The target is a peptidase S26 domain-containing protein from Actinomycetota, and the sequence used here may represent a single domain of it.

Target sequence: MFGFSTVVVSGNSMSPAYNQGDFLLIRSLSGQRHTFSIGQVYLVQDPNREGVKLLKRLKESRMEHGIIRYWVEGDSKESNDSRSWGWLEGDKFVGKVLLRYRKG

The binding site combines strands and loops, and the binder is an antibody Fv made up of VH and VL chains.

Starting design: VH: QVQLVQSGAEVKKPGSSVKVSCKASGGTSSNYFIHWVRQAPGQGLEWMGIIHIKYGGAYYNQRFKGRVTITADESTSTAYMELSSLRSEDTAVYYCARFGPGPRAVSALDVWGQGTLVTVSS VL: DIVMTQTPLSLSVTPGQPASISCRSSQSLELSDDASDLHWYLQKPGQSPQLLIYEGSNRFSGVPDRFSGSGSGTDFTLKISRVEAEDVGVYYCMQLDETPFTFGQGTKLEIK

Predicted structure:
């Protein structure tokens, strides 16, 4: 079931687009395959820390060995993202940011 | 079951403001959003904006150019939509809507208010 | 903004005959392989909109099984297998994928 949820932004990886304390409306993503949009901000599962979810912008997708891979970055230069993780698969994308309804 | 009950019809002059209320009853939680949607006579549906009842804040369709203000009062489970600088083309039925509550909730606007007719005429 | 385009805008149907309404979006509404952020409403004369189909193909509670939704990506269809008099009204598709949330123009269904 693809529902709406709220995320309160922690940290500054998406600054200035989204800042610490902002309340965001999230469209939950589930199921097997999704079409993802270049330039859109997603809630992604941290590949190294189970249960940790981070806000990142999708920068690029490419087909590798029959699998679509995704490159994500925070808007901040100091974001920990694909610049250190490498490419992600689609199962790491767990939510889509629709809007900020309250500033932090 | 949850019901949304809106305030009564209003007749307004151009340049004035209107504030429509939307009171929720039958629910158990304030953790939900209210959407506002309008419909001019003989026309389609137009989304105006959204507010969270518990946390406040609002997000607006930019088509209303800062003329809309959406607020909420958690203690009364009531959302408000105020439209200012009214023009004749703002004549419409104004609806509030939300996702239904509970464990079988669907992610679509399935609970709608009865609508509030706002007529703007000189 | 995601533009939602419905066809036809008006439809006149003999009772008992099928009806089909198309909705096209200006960008993909895919949520998964079997779900889309595309919802169908009926607004009967003098009433508020009521949900018929959610997430592309799921029939909302209480909606008769003669209503079905299909499609994916950018192309979606609402079908009524046998139109009844109570089906008269305006049908809207809606997306909740990207703000501003938008509706199709509506399709008016009348009984011939």
């Amino acid at each position: 079931m693809f529902g709406f949820s709220t995320v309160v932004v922690s940290g500054n990886s998406m600054s200035p687009a989204y800042n610490q304390g902002d309340f965001l409306l999230i469209r939950s993503l589930s199921g097997q395959r999704h079409t993802f949009s270049i330039g859109q901000v997603y809630l992604v599962q941290d590949p190294n820390r189970e249960g940790v979810k981070l806000l990142k912008r999708l920068k690029e997708s490419r087909m590798e060995h029959g699998i679509i891979r995704y490159w994500v970055e925070g808007d901040s230069k100091e974001s920990n993202d694909s610049r250190s993780w490498g490419w992600l698969e689609g199962d790491k994308f767990v939510g889509k940011v629709l809007l900020r309804y309250r500033k932090g | 079951q949850v019901q949304l009950v809106q305030s009564g019809a209003e007749v307004k002059k151009p340049g004035s403001s209107v504030k429509v209320s939307c009171k929720a009853s039958g629910g158990t939680s304030s953790n939900y959003f209210i959407h506002w949607v309008r419909q001019a006579p003989g026309q389609g549906l137009e989304w105006m904006g959204i507010i969270h009842i518990k946390y406040g804040g609002a997000y607006y369709n930019q088509r209303f150019k800062g003329r809309v203000t959406i607020t909420a009062d958690e203690s009364t489970s009531t959302a408000y939509m105020e439209l200012s600088s009214l023009r004749s083309e703002d004549t419409a039925v104004y609806y509030c809507a939300r996702f239904g509550p509970g464990p079988r909730a669907v992610s679509a606007l399935d609970v709608w208010g009865q609508g509030t007719l706002v007529t703007v005429s000189s | 903004d995601i533009v939602m385009t419905q066809t036809p805008l008006s439809l006149s149907v003999t009772p008992g005959q099928p009806a089909s309404i198309s909705c096209r979006s200006s960008q993909s509404l895919e949520l998964s392989d079997d779900a889309s952020d595309l919802h169908w409403y009926l607004q009967k004369p003098g009433q508020s909109p009521q949900l018929l189909i959610y997430e592309g193909s799921n029939r909302f509670s209480g909606v008769p099984d003669r209503f079905s939704g299909s499609g994916s990506g950018t192309d979606f269809t609402l079908k009524i297998s046998r139109v009844e008099a109570e089906d008269v009204g305006v049908y809207y598709c809606m997306q909740l994928d990207e703000t501003p949330f938008t509706f199709g123009q509506g399709t008016k269904l009348e009984i011939k």

Residues are numbered sequentially along each chain, not by an antibody convention. The site's strands supply target F4, S5, T6, F23, L25, R27, K96 and L98 through R102, while its loops supply target M1 through G3, S30 and Q32 through T35. All structures and effects on binding described here are computed predictions, not laboratory measurements. Each candidate makes one substitution in the running best, which is initially the starting design.

## VH S30N

VH S30, in CDR-H1, has no stable contact with the target. Replacing it with asparagine is computed to be favorable, and this candidate becomes the running best. The asparagine makes no stable contact either, so the contacts do not explain the gain.

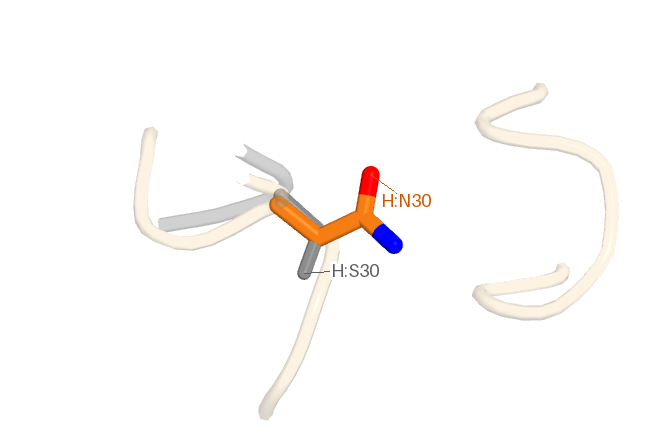
VH S30N, with the old side chain in gray and the new in orange; target residues, blue in close-ups, are too distant to appear here. Only one of the repeated predictions is pictured each time, with dashes for its possible hydrogen bonds; the description keeps to bonds found in a majority of the models.

## VL E30V

Valine replaces VL E30, a CDR-L1 glutamate that hydrogen-bonds to target T35. The substitution is predicted to be neutral and is not retained. Valine rests against target R33, and VL L31 gains a backbone hydrogen bond with target S30, but VL L31, S32 and A35 lose contact with target F2. These changes may offset one another.

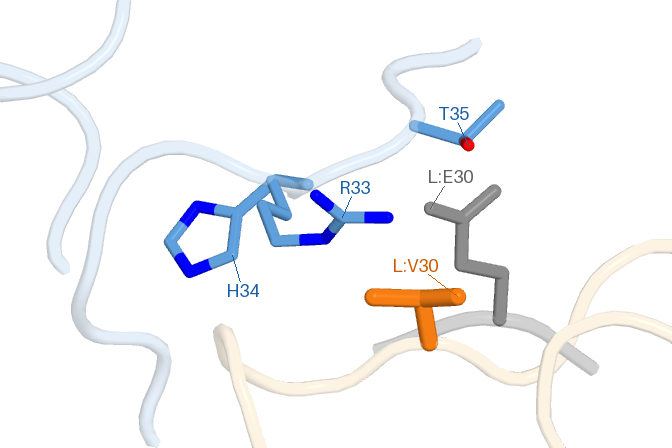
VL E30V beside target R33, H34 and T35.

## VH A58Y

In CDR-H2, VH A58 forms a backbone-to-backbone hydrogen bond with target Y101. Tyrosine here is predicted to be harmless but no improvement, so alanine stays. The same bond persists in the candidate, suggesting that this position contributes mainly through its backbone.

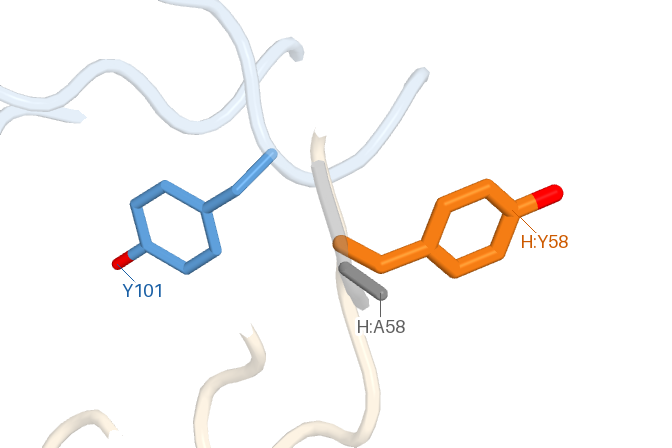
VH A58Y with target Y101.

## VH F99Y

This candidate adds a hydroxyl to VH F99, a CDR-H3 residue that lies against target F4. Predicted binding is essentially unchanged, and the running best keeps phenylalanine. Tyrosine also contacts target F4, so the aromatic ring common to both is probably what matters.

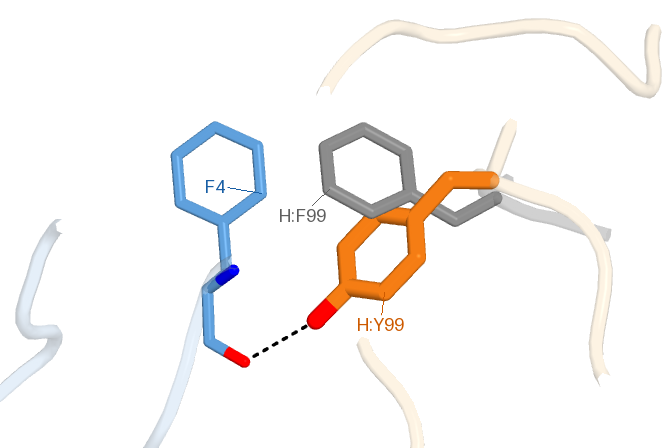
VH F99Y next to target F4.

## VL D37Y

VL D37, in CDR-L1, forms a salt bridge with target R27. Exchanging it for tyrosine is predicted to diminish binding, and the candidate is set aside. The ring lies against target R27 but has no negative charge to pair with it, which likely accounts for the loss. VL S32 also loses its contact with target F2.

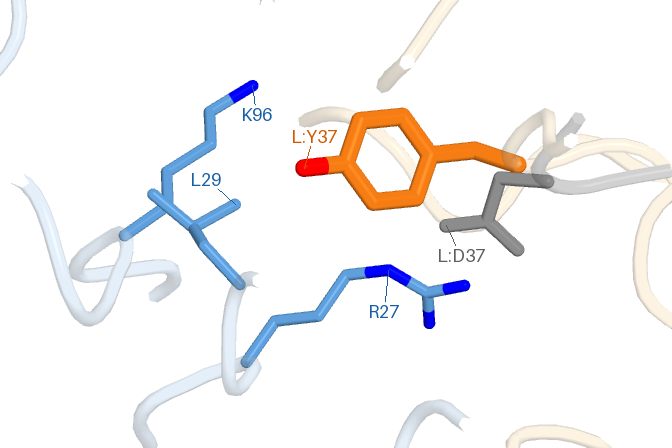
VL D37Y among target R27, L29 and K96.

## VL D37V

The same aspartate, the salt-bridge partner of target R27, now becomes valine. The result is a large predicted loss, so aspartate remains. Valine touches target R27 without pairing with its charge, and other CDR-L1 contacts with target F2, H34 and T35 disappear. Both substitutions at this position suggest that mere contact with the arginine cannot replace charge pairing.

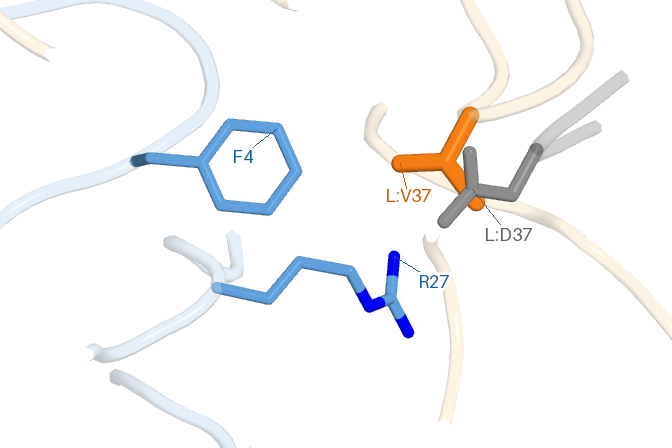
VL D37V with target F4 and R27.

## VL L96V

In the running best, VL L96 of CDR-L3 only grazes target F4, R27 and L98. Shortening it to valine is computed to make little difference and is not carried forward. Valine keeps a marginal contact with target L98, while CDR-L1 trades its contacts with target F2 for others with target L29 and R33. The leucine's light contacts apparently contribute little.

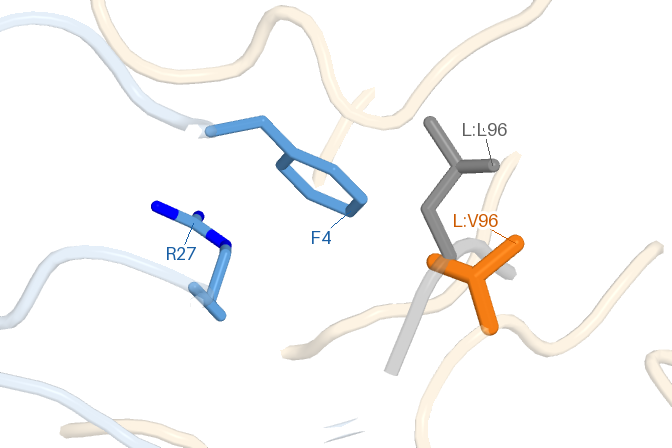
VL L96V near target F4 and R27.

## VH G57F

Phenylalanine replaces VH G57, a CDR-H2 glycine in faint contact with target Y101 and R102. This candidate is expected to be a much weaker binder and is dropped. The new ring lies along target R100, Y101, R102 and K103, but the backbone hydrogen bonds from VH Y55 to target R102 and from VH A58 to target Y101 are lost. The bulk probably displaces the loop from the target strand, at a cost that the added packing cannot repay.

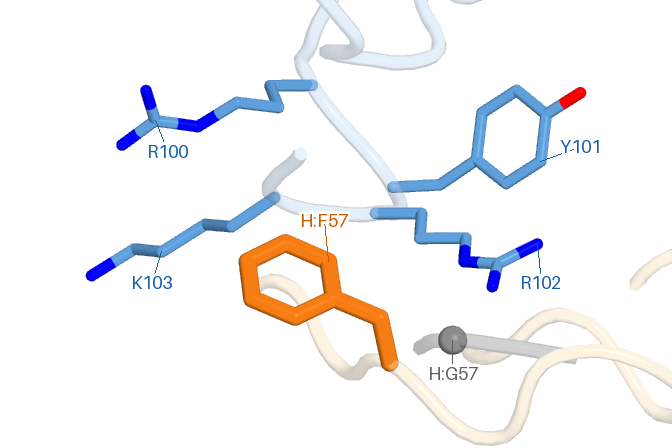
VH G57F alongside target R100, Y101, R102 and K103.

## VL E30I

VL E30, the hydrogen-bond partner of target T35, is changed to isoleucine. Neither a gain nor a loss is predicted, and glutamate stays. Isoleucine just brushes target H34. As with valine, CDR-L1 gives up contacts with target F2 and gains a backbone bond to target S30, so the loop seems to have alternative arrangements of similar merit.

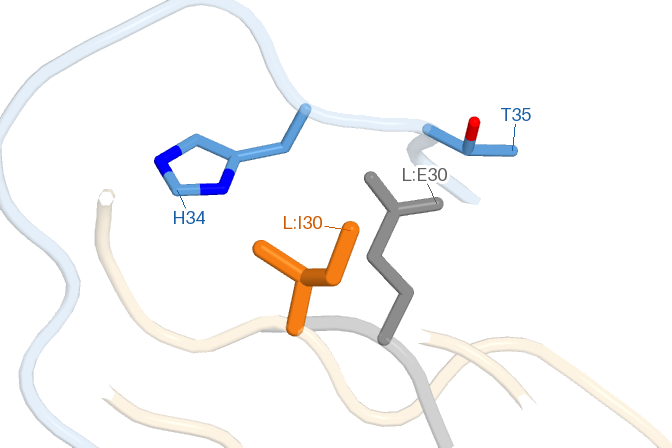
VL E30I beside target H34 and T35.

## VH Y59L

VH Y59, in CDR-H2, sits against target L99. Leucine in its place is predicted to be harmful and is not adopted. It still reaches target L99, but the backbone bond to target Y101 shifts from VH A58 to VH G57, and VH Y55 loses its bond to target R102. The tyrosine may help hold the loop in register with the target strand.

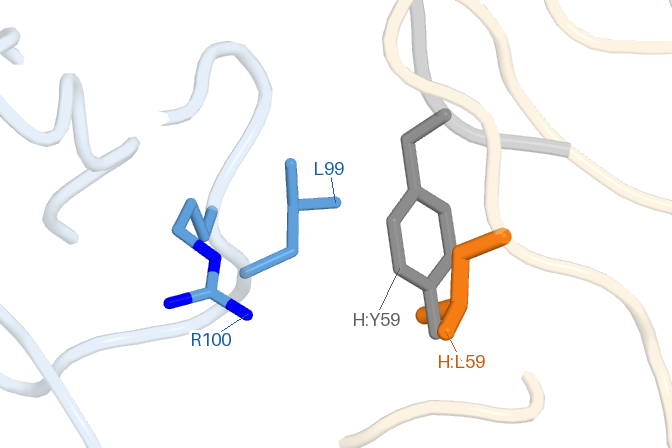
VH Y59L with target L99 and R100.

## VH Y55F

This substitution removes the hydroxyl from VH Y55 in CDR-H2, which contacts target F23 and hydrogen-bonds through its backbone to target R102. The computed effect is neutral, leaving the running best as it is. Phenylalanine preserves both interactions, so the hydroxyl appears dispensable.

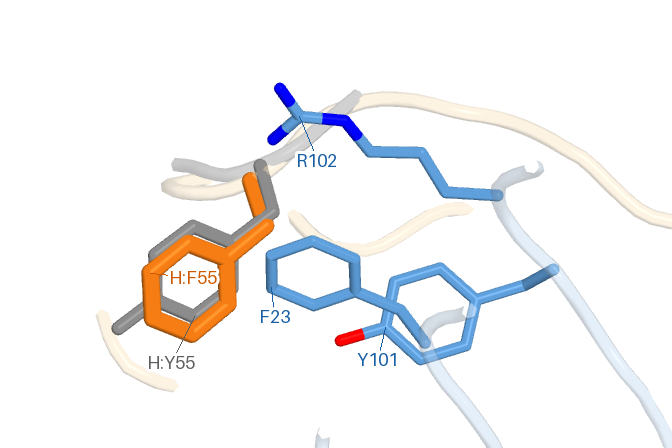
VH Y55F among target F23, Y101 and R102.

## VH F33R

Arginine replaces VH F33, a CDR-H1 residue nestled against target L25 and Y101. The substitution is computed to be strongly unfavorable and is discarded. The candidate cannot be placed reliably on the target, so its contacts are unknown. A plausible explanation is that a flexible, charged side chain is poorly suited to the largely nonpolar patch that the ring covers.

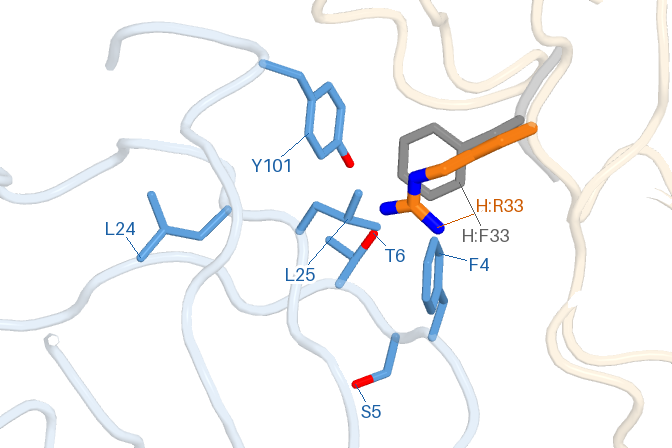
VH F33R, superimposed on the pose of the running best, with nearby target residues including F4, T6, L25 and Y101.

## VH F99K

VH F99, whose ring meets target F4, is changed to lysine. This is a predicted loss, and phenylalanine is retained. Lysine no longer engages target F4 and makes only glancing contact with target M1, while VL E55 stops packing against target F2. Given that tyrosine is tolerated, the position appears to favor an aromatic partner for target F4.

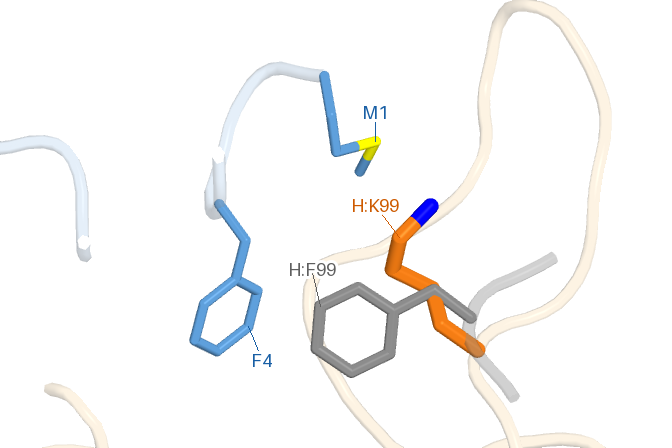
VH F99K near target M1 and F4.

## VL S32Q

VL S32, in CDR-L1, touches target F2 and target Q32 and hydrogen-bonds to the latter. Lengthening it to glutamine is predicted to diminish binding, so serine stays. The glutamine hydrogen-bonds to target S30 instead and keeps none of the serine's contacts. A short polar side chain probably fits this space better.

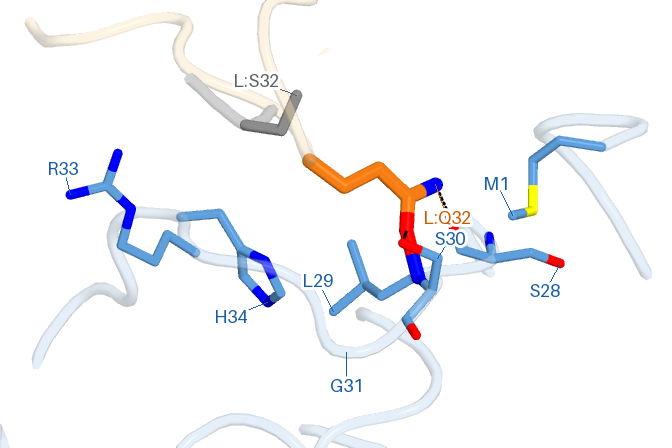
VL S32Q with surrounding target residues including M1, S30, R33 and H34.

## VH P101L

Leucine replaces VH P101, a CDR-H3 proline with no persistent target contact. The substitution is predicted to boost binding and joins VH S30N in the running best. Leucine lies across target F4, S5 and T6. Elsewhere, VL E30 gains packing against target T35, and VL F101 loses contact with target L98. The gain likely comes from covering more of the target strand, although relief of proline's backbone constraint may also contribute.

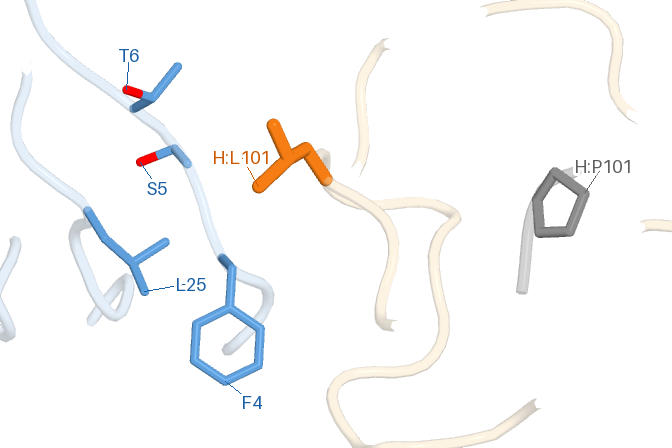
VH P101L, with the previous binder superimposed on the new pose, beside target F4, S5, T6 and L25.

## VH S107E

In the updated running best, VH S107 of CDR-H3 rests against target F4. Glutamate here is computed to be unfavorable and is not kept. It contacts target G3 and F4, but VH G102 loses its backbone hydrogen bond with target F4, and VH L101 no longer reaches target S5. The longer, charged side chain may disturb the loop's fit along the strand.

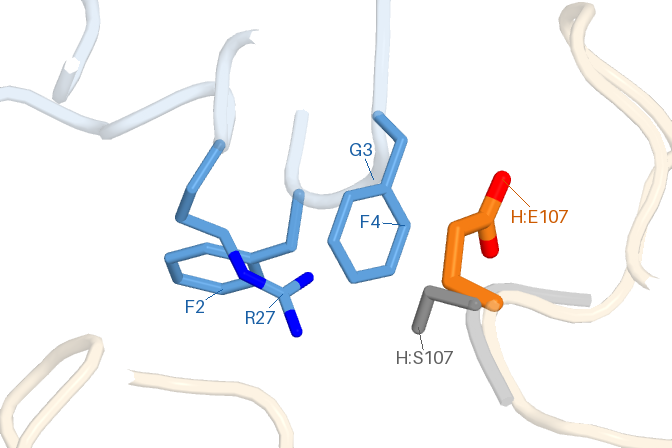
VH S107E with target F2, G3, F4 and R27.

## Overall best design and site preferences

The overall best design carries VH S30N and VH P101L, with VL unchanged. It is expected to be a much stronger binder than the starting design, and its interface is modelled with confidence.

Final design: VH: QVQLVQSGAEVKKPGSSVKVSCKASGGTSNNYFIHWVRQAPGQGLEWMGIIHIKYGGAYYNQRFKGRVTITADESTSTAYMELSSLRSEDTAVYYCARFGLGPRAVSALDVWGQGTLVTVSS VL: DIVMTQTPLSLSVTPGQPASISCRSSQSLELSDDASDLHWYLQKPGQSPQLLIYEGSNRFSGVPDRFSGSGSGTDFTLKISRVEAEDVGVYYCMQLDETPFTFGQGTKLEIK

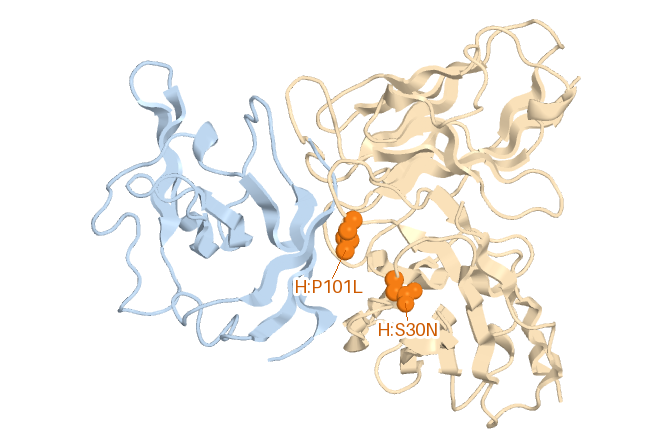
The whole final complex, with the target in pale blue, the binder in pale orange and the substituted side chains, VH N30 and VH L101, as orange spheres.

The predictions favor a binder that covers the target's nonpolar strand surface with aromatic and aliphatic side chains. These include phenylalanine at VH 33 against target L25 and Y101, phenylalanine or tyrosine at VH 99 against target F4, and either ring at VH 55 against target F23. Tyrosine is preferred to leucine at VH 59 beside target L99, and leucine at VH 101 extends the coverage across target F4, S5 and T6.

Among polar interactions, the predictions most clearly favor aspartate at VL 37, paired with target R27. VL D97 also forms a salt bridge with target K96, though no candidate tests it. Asparagine is favored at VH 30 without an evident contact.

Small residues are preferred to the larger ones tried at VH G57, VH S107 and VL S32. In VH, they probably leave room for the backbone hydrogen bonds to target Y101, R102 and F4. VH 58, VL 30 and VL 96 tolerate the substitutions tried, without predicted benefit. The changes to avoid, according to the predictions, are positive charges in place of the rings at VH 33 and VH 99, removal of the acid facing target R27, and added bulk where a binder loop runs close to the target's backbone.